Side-chain swaps in an antibody Fv modelled against a YlxR domain-containing protein

An arginine near the end of the last helix marked the binding site on the target, a YlxR domain-containing protein from Actinomycetes. The binder was an antibody Fv, numbered here sequentially along each chain. All structures and binding effects described were predicted, and none came from measurement.

Target: MEPVRTCIGCRQRSEKSALLRVIEVDGRVEPDLSGSAPGRGAWLHPTPECCNEAVKRRAFGRALRAEITNTDTITQRLNG

Starting binder: VH: EVQLVESGGGLVQPKGSLKLSCAASGFTFSFYNLNWVRQAPGKGLEWVARIIVLGKIVVTYYADSVKDRFTISRDDSQSMLYLQMNNLKTEDTAMYYCVRYEEGYWGQGTSVTVSS VL: DIQMTQSPASLSASVGETVTITCRASGNIDKYLAWFQQKQGKSPQLLVYNANSLADGVPSRFSGSGSGTQYSLKINSLQPEDFGSYYCQHRYFLPFTFGGGTKLEIK

Initially, heavy-chain Asn33 and Val53 hydrogen-bonded to that arginine, target Arg77, and heavy-chain Arg50 to the backbone of target Leu78 and the terminal Gly80. Light-chain CDR-L3 lay along target Pro48, Glu49 and Asn52. Each candidate was built from and compared with the baseline, the best design up to that point.

The first candidate had tryptophan in place of light-chain Tyr92, which packed against target Asn52 and hydrogen-bonded to it through the backbone. Given this swap, the model expected essentially unaltered binding, and the baseline stood. Tryptophan kept both interactions, suggesting that either aromatic ring served.

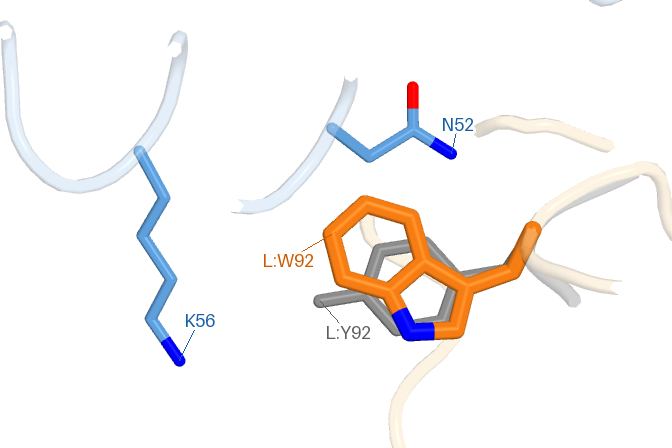
Tryptophan in place of light-chain Tyr92 near target Asn52 and Lys56, with the old side chain gray, the new one orange and target residues blue. Dashes in these pictures mark polar contacts in a single prediction; some don't hold up in repeat predictions, and the text doesn't count them.

The binder was next changed by arginine in place of light-chain Leu94, whose backbone hydrogen-bonded to target Glu49. What followed for predicted binding was impairment. No reliable pose emerged, leaving the cause unclear, but a positive charge near the glutamate was evidently not enough.

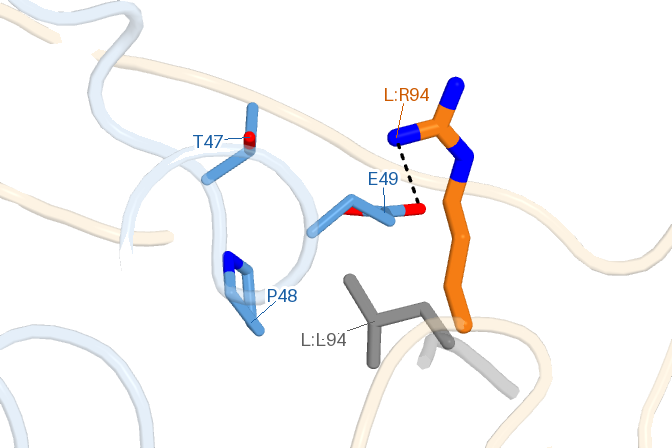
Arginine in place of light-chain Leu94 near target Thr47, Pro48 and Glu49.

One candidate combined serine in place of light-chain Arg91, glutamine in place of Tyr92 and methionine in place of Leu94. The originals respectively grazed target Asn79 and bonded to target Asn52 and Glu49. In this variant, predicted recognition was far poorer than in the baseline. The complex could not be placed with confidence, and no single swap could be blamed.

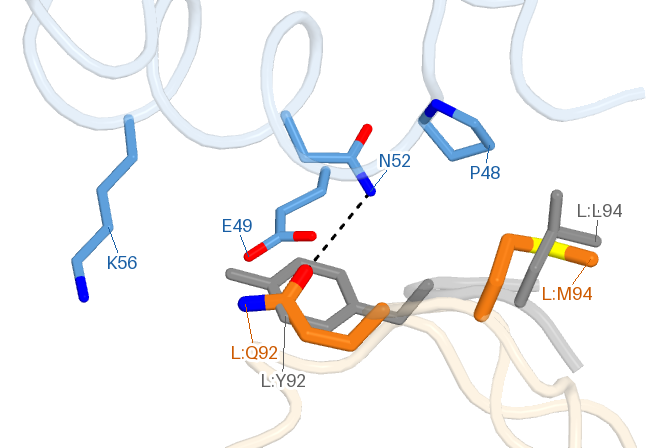
Glutamine and methionine in place of light-chain Tyr92 and Leu94 near target Pro48, Glu49, Asn52 and Lys56.

Lysine was then put in place of heavy-chain Glu102, a CDR-H3 residue resting on target Gln76. The model expected improved binding, and this became the baseline. Lysine packed on target Gly80, while heavy-chain Asn33 gained a hydrogen bond to target Arg77 and heavy-chain Leu54 reached target Leu33. A positive side chain probably suited the terminal carboxylate of Gly80 better than a negative one.

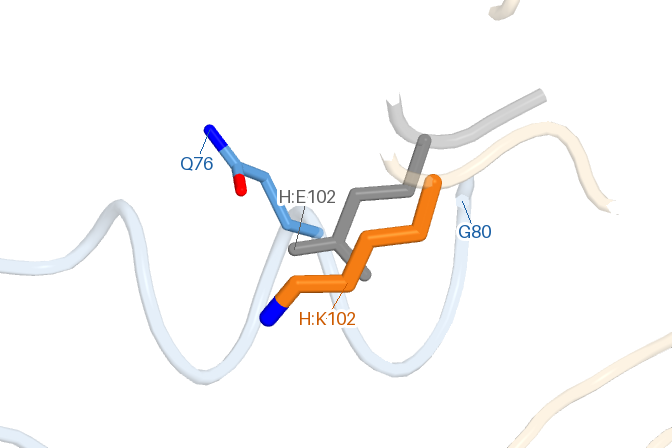
Lysine in place of heavy-chain Glu102 near target Gln76 and Gly80.

Another swap put aspartate in place of heavy-chain Phe31, whose backbone hydrogen-bonded to target Arg77. The predicted consequence was enhanced binding, and the aspartate was carried forward. It only brushed Arg77; meanwhile heavy-chain Ile57 gained target Leu20 and heavy-chain Leu54 lost target Leu78. Charge attraction to the arginine, which needs no close packing, may explain the gain.

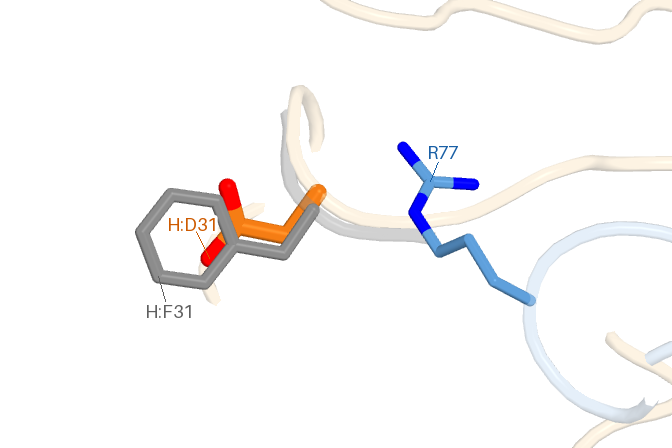
Aspartate in place of heavy-chain Phe31 near target Arg77.

The next candidate carried phenylalanine in place of heavy-chain Leu54, which packed on target Leu20, Leu33 and Arg77. Its predicted recognition of the target was poorer than the baseline's. The ring added target Pro31, Pro46 and Leu78, but heavy-chain Ile57 lost target Leu20. This hydrophobic patch perhaps fitted a branched side chain better than a broad ring.

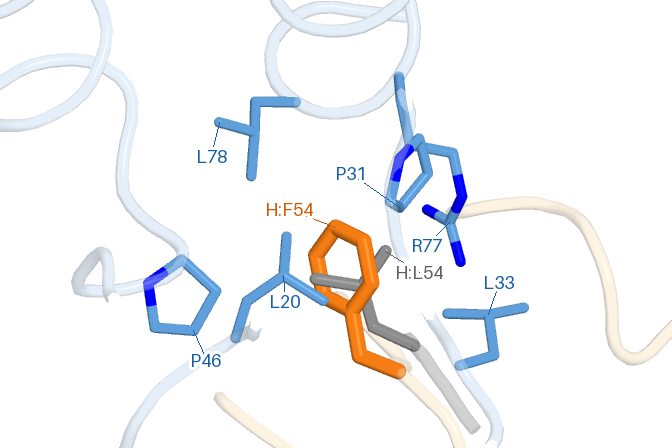
Phenylalanine in place of heavy-chain Leu54 among target Leu20, Pro31, Leu33, Pro46, Arg77 and Leu78.

Aspartate in place of heavy-chain Ser30 came together with glycine in place of light-chain Arg91 and leucine in place of light-chain Tyr92. The serine had skimmed target Arg77, and the others had packed on target Asn79 and Asn52, respectively. Given these swaps, the model expected greatly diminished binding and found no dependable pose. Both candidates that replaced Arg91 and Tyr92 together thus fared badly, hinting that the pair mattered, though other swaps accompanied it.

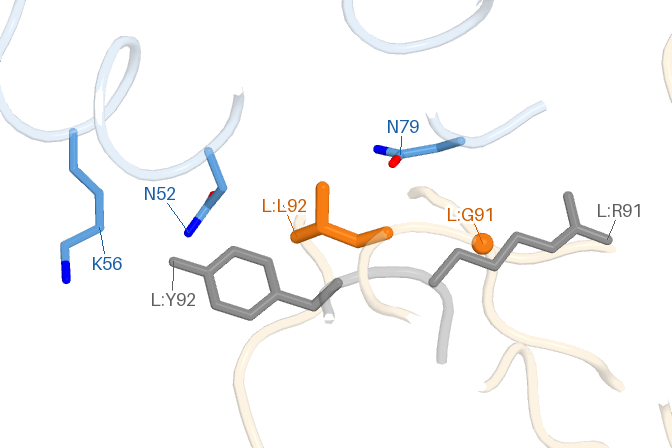
Glycine and leucine in place of light-chain Arg91 and Tyr92 near target Asn52, Lys56 and Asn79.

The binder was then given leucine in place of heavy-chain Ile57, which lay against target Leu20. No appreciable net effect on predicted binding followed, so isoleucine stayed. Leucine met target Ala18 and Pro46 instead, and heavy-chain Tyr61 bonded to the Pro46 backbone, apparently an even exchange.

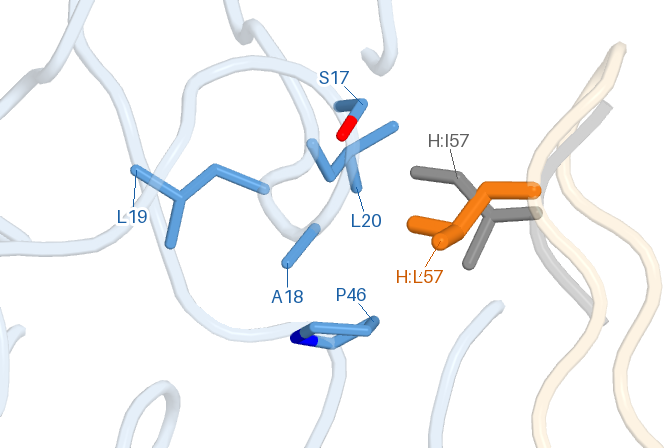
Leucine in place of heavy-chain Ile57 near target Ala18, Leu20 and Pro46.

A further candidate had leucine in place of heavy-chain Tyr101, which packed on target Gly80. Recognition was predicted to be far poorer than in the baseline. Leucine held no stable contact, and heavy-chain Asn33 lost a hydrogen bond to target Arg77. Glycine exposes bare backbone, which a flat ring probably covered better.

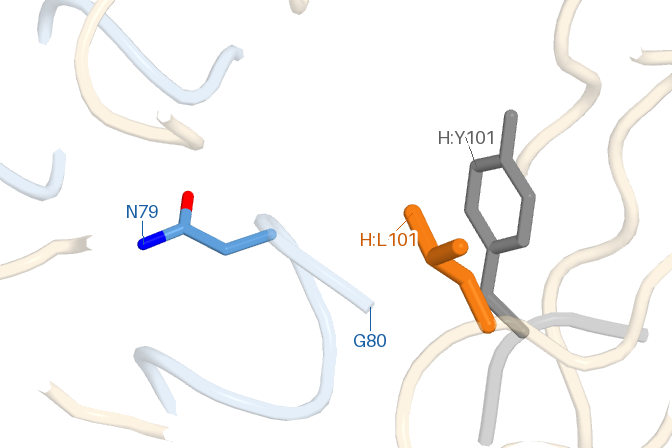
Leucine in place of heavy-chain Tyr101 near target Asn79 and Gly80.

Phenylalanine was tried in place of heavy-chain Lys102, also in contact with target Gly80. The model expected sharply diminished binding. The ring settled on target Gln76, as glutamate had; heavy-chain Asn33 lost a bond to target Arg77, and heavy-chain Ile57 left target Leu20. This supported the inference that the position favored positive charge.

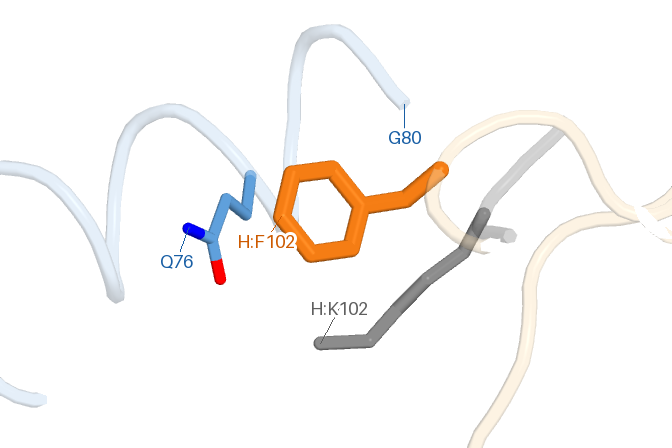
Phenylalanine in place of heavy-chain Lys102 near target Gln76 and Gly80.

The binder next received valine in place of heavy-chain Ile52, which only lightly touched target Pro46 and Leu78. What followed was a predicted enhancement of binding, giving a new baseline. Valine made no lasting contact with the target, so the contacts did not explain the gain.

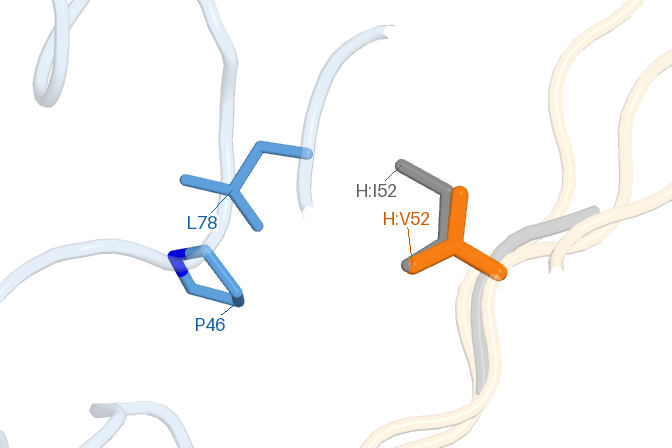
Valine in place of heavy-chain Ile52 near target Pro46 and Leu78.

On this background, phenylalanine was again put in place of heavy-chain Leu54, which now packed on target Leu20, Leu33, Pro46, Arg77 and Leu78. Predicted recognition was poorer than in the baseline. The ring touched the same residues, pointing again to shape as the likely difference.

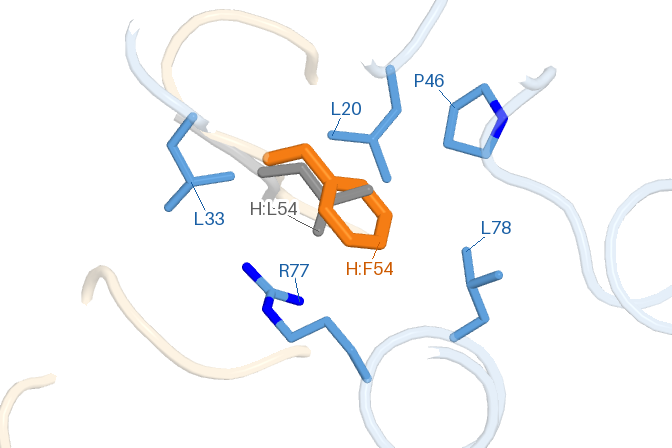
Phenylalanine in place of heavy-chain Leu54 among target Leu20, Leu33, Pro46, Arg77 and Leu78.

Another candidate joined tryptophan in place of heavy-chain Asn33, arginine in place of heavy-chain Leu54 and tyrosine in place of light-chain Phe93. Asn33 had hydrogen-bonded to target Arg77 and Gly80, Leu54 had occupied the hydrophobic patch, and Phe93 had packed on target Glu49. The model expected much weaker binding and gave no trustworthy pose. Lost hydrogen bonds or a charge among the target's leucines could have contributed, but neither was isolated.

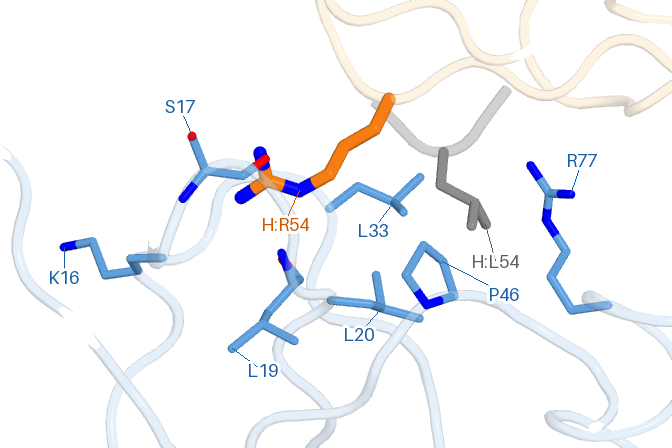
Arginine in place of heavy-chain Leu54, laid onto the earlier design's pose, near target Leu20, Leu33, Pro46 and Arg77.

The binder was also changed by phenylalanine in place of heavy-chain Tyr101, leucine in place of light-chain Phe93 and tyrosine in place of light-chain Phe96. These had packed, in order, on target Gly80, on Glu49, and on Pro48 and Asn79. Predicted binding was enhanced, and all three were carried forward. Phe101 kept a ring on Gly80, Leu93 covered both Pro48 and Glu49, and Tyr96 retained Asn79 alone. Heavy-chain Ile57 gained target Pro46, and light-chain Tyr32 left target Asn52. The redistributed packing may have helped, though no one swap could be credited.

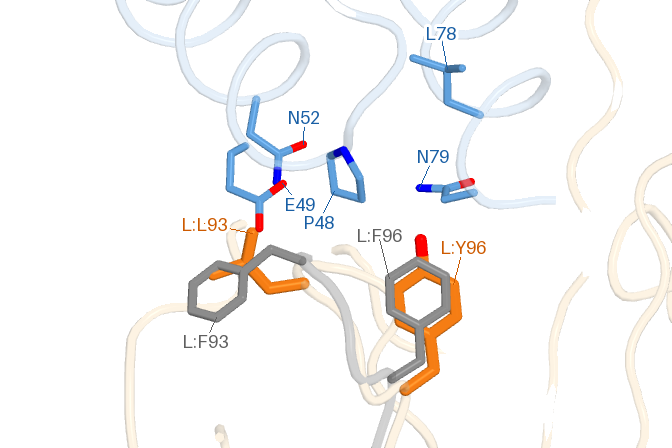
Leucine and tyrosine in place of light-chain Phe93 and Phe96 near target Pro48, Glu49 and Asn79.

Histidine was then placed at the position of light-chain Asn50, which just grazed target Asp72 and Gln76. In this variant, predicted recognition was far poorer than in the baseline. Histidine made no persistent contact. Heavy-chain Asn33 and Arg50 gained hydrogen bonds to the target backbone, but packing was lost on target Pro46, Asn79 and Gly80, suggesting that the bulkier residue had shifted the interface.

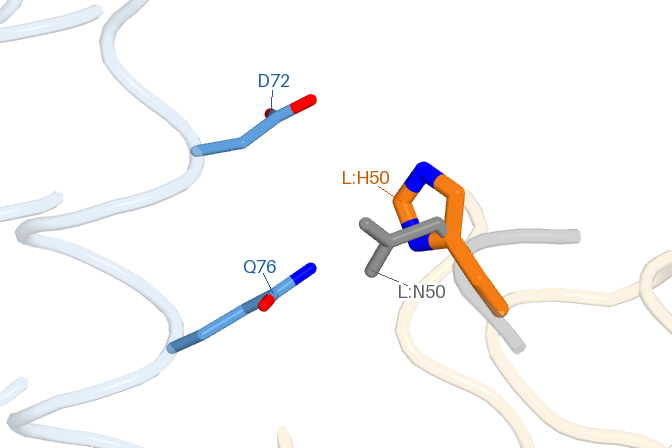
Histidine in place of light-chain Asn50 near target Asp72 and Gln76.

Arginine was introduced in place of heavy-chain Asp31, at the fringe of target Arg77. Given this swap, the model expected greatly diminished binding. Contact with Arg77 stayed marginal, and heavy-chain Ile57 lost target Pro46. The order of aspartate, then phenylalanine, then arginine was consistent with an effect of charge.

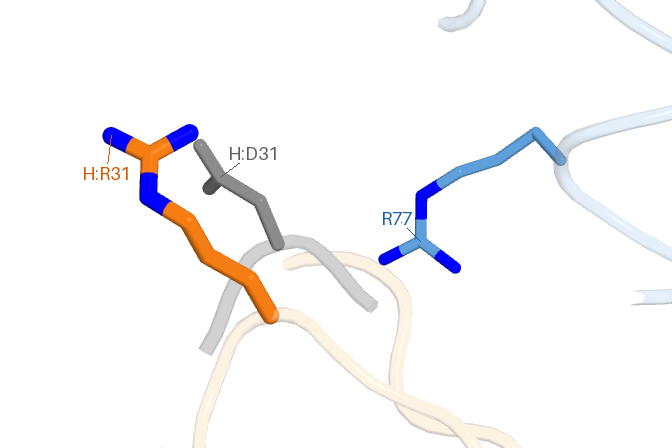
Arginine in place of heavy-chain Asp31 near target Arg77.

The binder was altered by tryptophan in place of light-chain Tyr96, which packed on target Asn79. A large predicted impairment followed. Tryptophan added target Pro48, heavy-chain Tyr61 engaged target Pro46 and Thr47, and light-chain Tyr32 regained target Asn52. However, heavy-chain Arg50, Ile57 and Phe101 lost their packing on target Asn79, Pro46 and Gly80, respectively. The larger ring probably displaced the target's terminus.

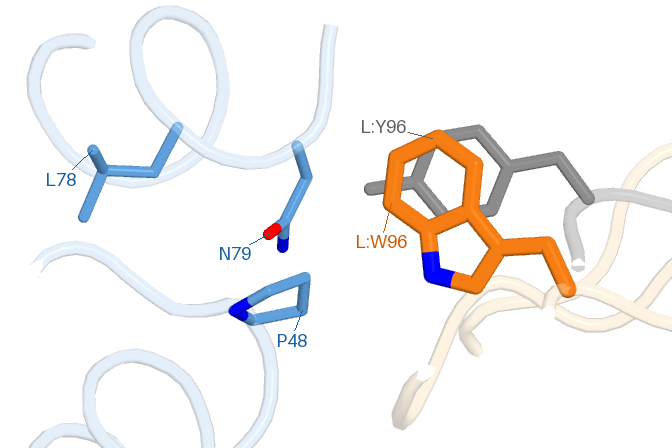
Tryptophan in place of light-chain Tyr96 near target Pro48, Leu78 and Asn79.

The best design carried heavy-chain Asp31, Val52, Phe101 and Lys102 with light-chain Leu93 and Tyr96. It was predicted to bind far better than the starting binder, through a confidently modelled interface.

Final binder: VH: EVQLVESGGGLVQPKGSLKLSCAASGFTFSDYNLNWVRQAPGKGLEWVARIVVLGKIVVTYYADSVKDRFTISRDDSQSMLYLQMNNLKTEDTAMYYCVRFKEGYWGQGTSVTVSS VL: DIQMTQSPASLSASVGETVTITCRASGNIDKYLAWFQQKQGKSPQLLVYNANSLADGVPSRFSGSGSGTQYSLKINSLQPEDFGSYYCQHRYLLPYTFGGGTKLEIK

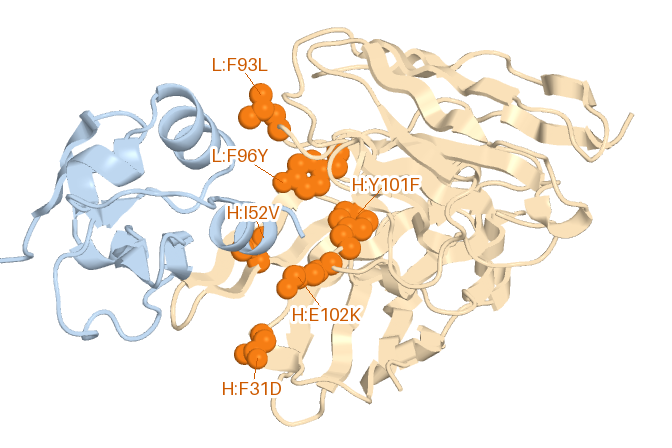
The whole final complex, with the target pale blue, the binder pale orange and side chains differing from the start as orange spheres.

Overall, the predictions favored a binder that enclosed the target's C-terminal residues. Heavy-chain Asn33, Arg50 and Val53 supplied hydrogen bonds there, with an acidic residue preferred at heavy-chain 31 near target Arg77. Target Gly80 was best met by an aromatic ring at heavy-chain 101 and lysine at 102, although that charge preference might not hold if the natural chain continues past Gly80. The hydrophobic patch favored leucine at heavy-chain 54, with valine at 52 and isoleucine or leucine at 57. In the light chain, the favored arrangement placed Arg91 and Tyr96 against target Asn79, an aromatic residue at 92 against target Asn52, and Leu93 over target Pro48 and Glu49. The predictions disfavored arginine at heavy-chain 31 or light-chain 94, leucine at heavy-chain 101, phenylalanine at heavy-chain 102, and larger side chains at heavy-chain 54 or light-chain 50 and 96, even where these added contacts.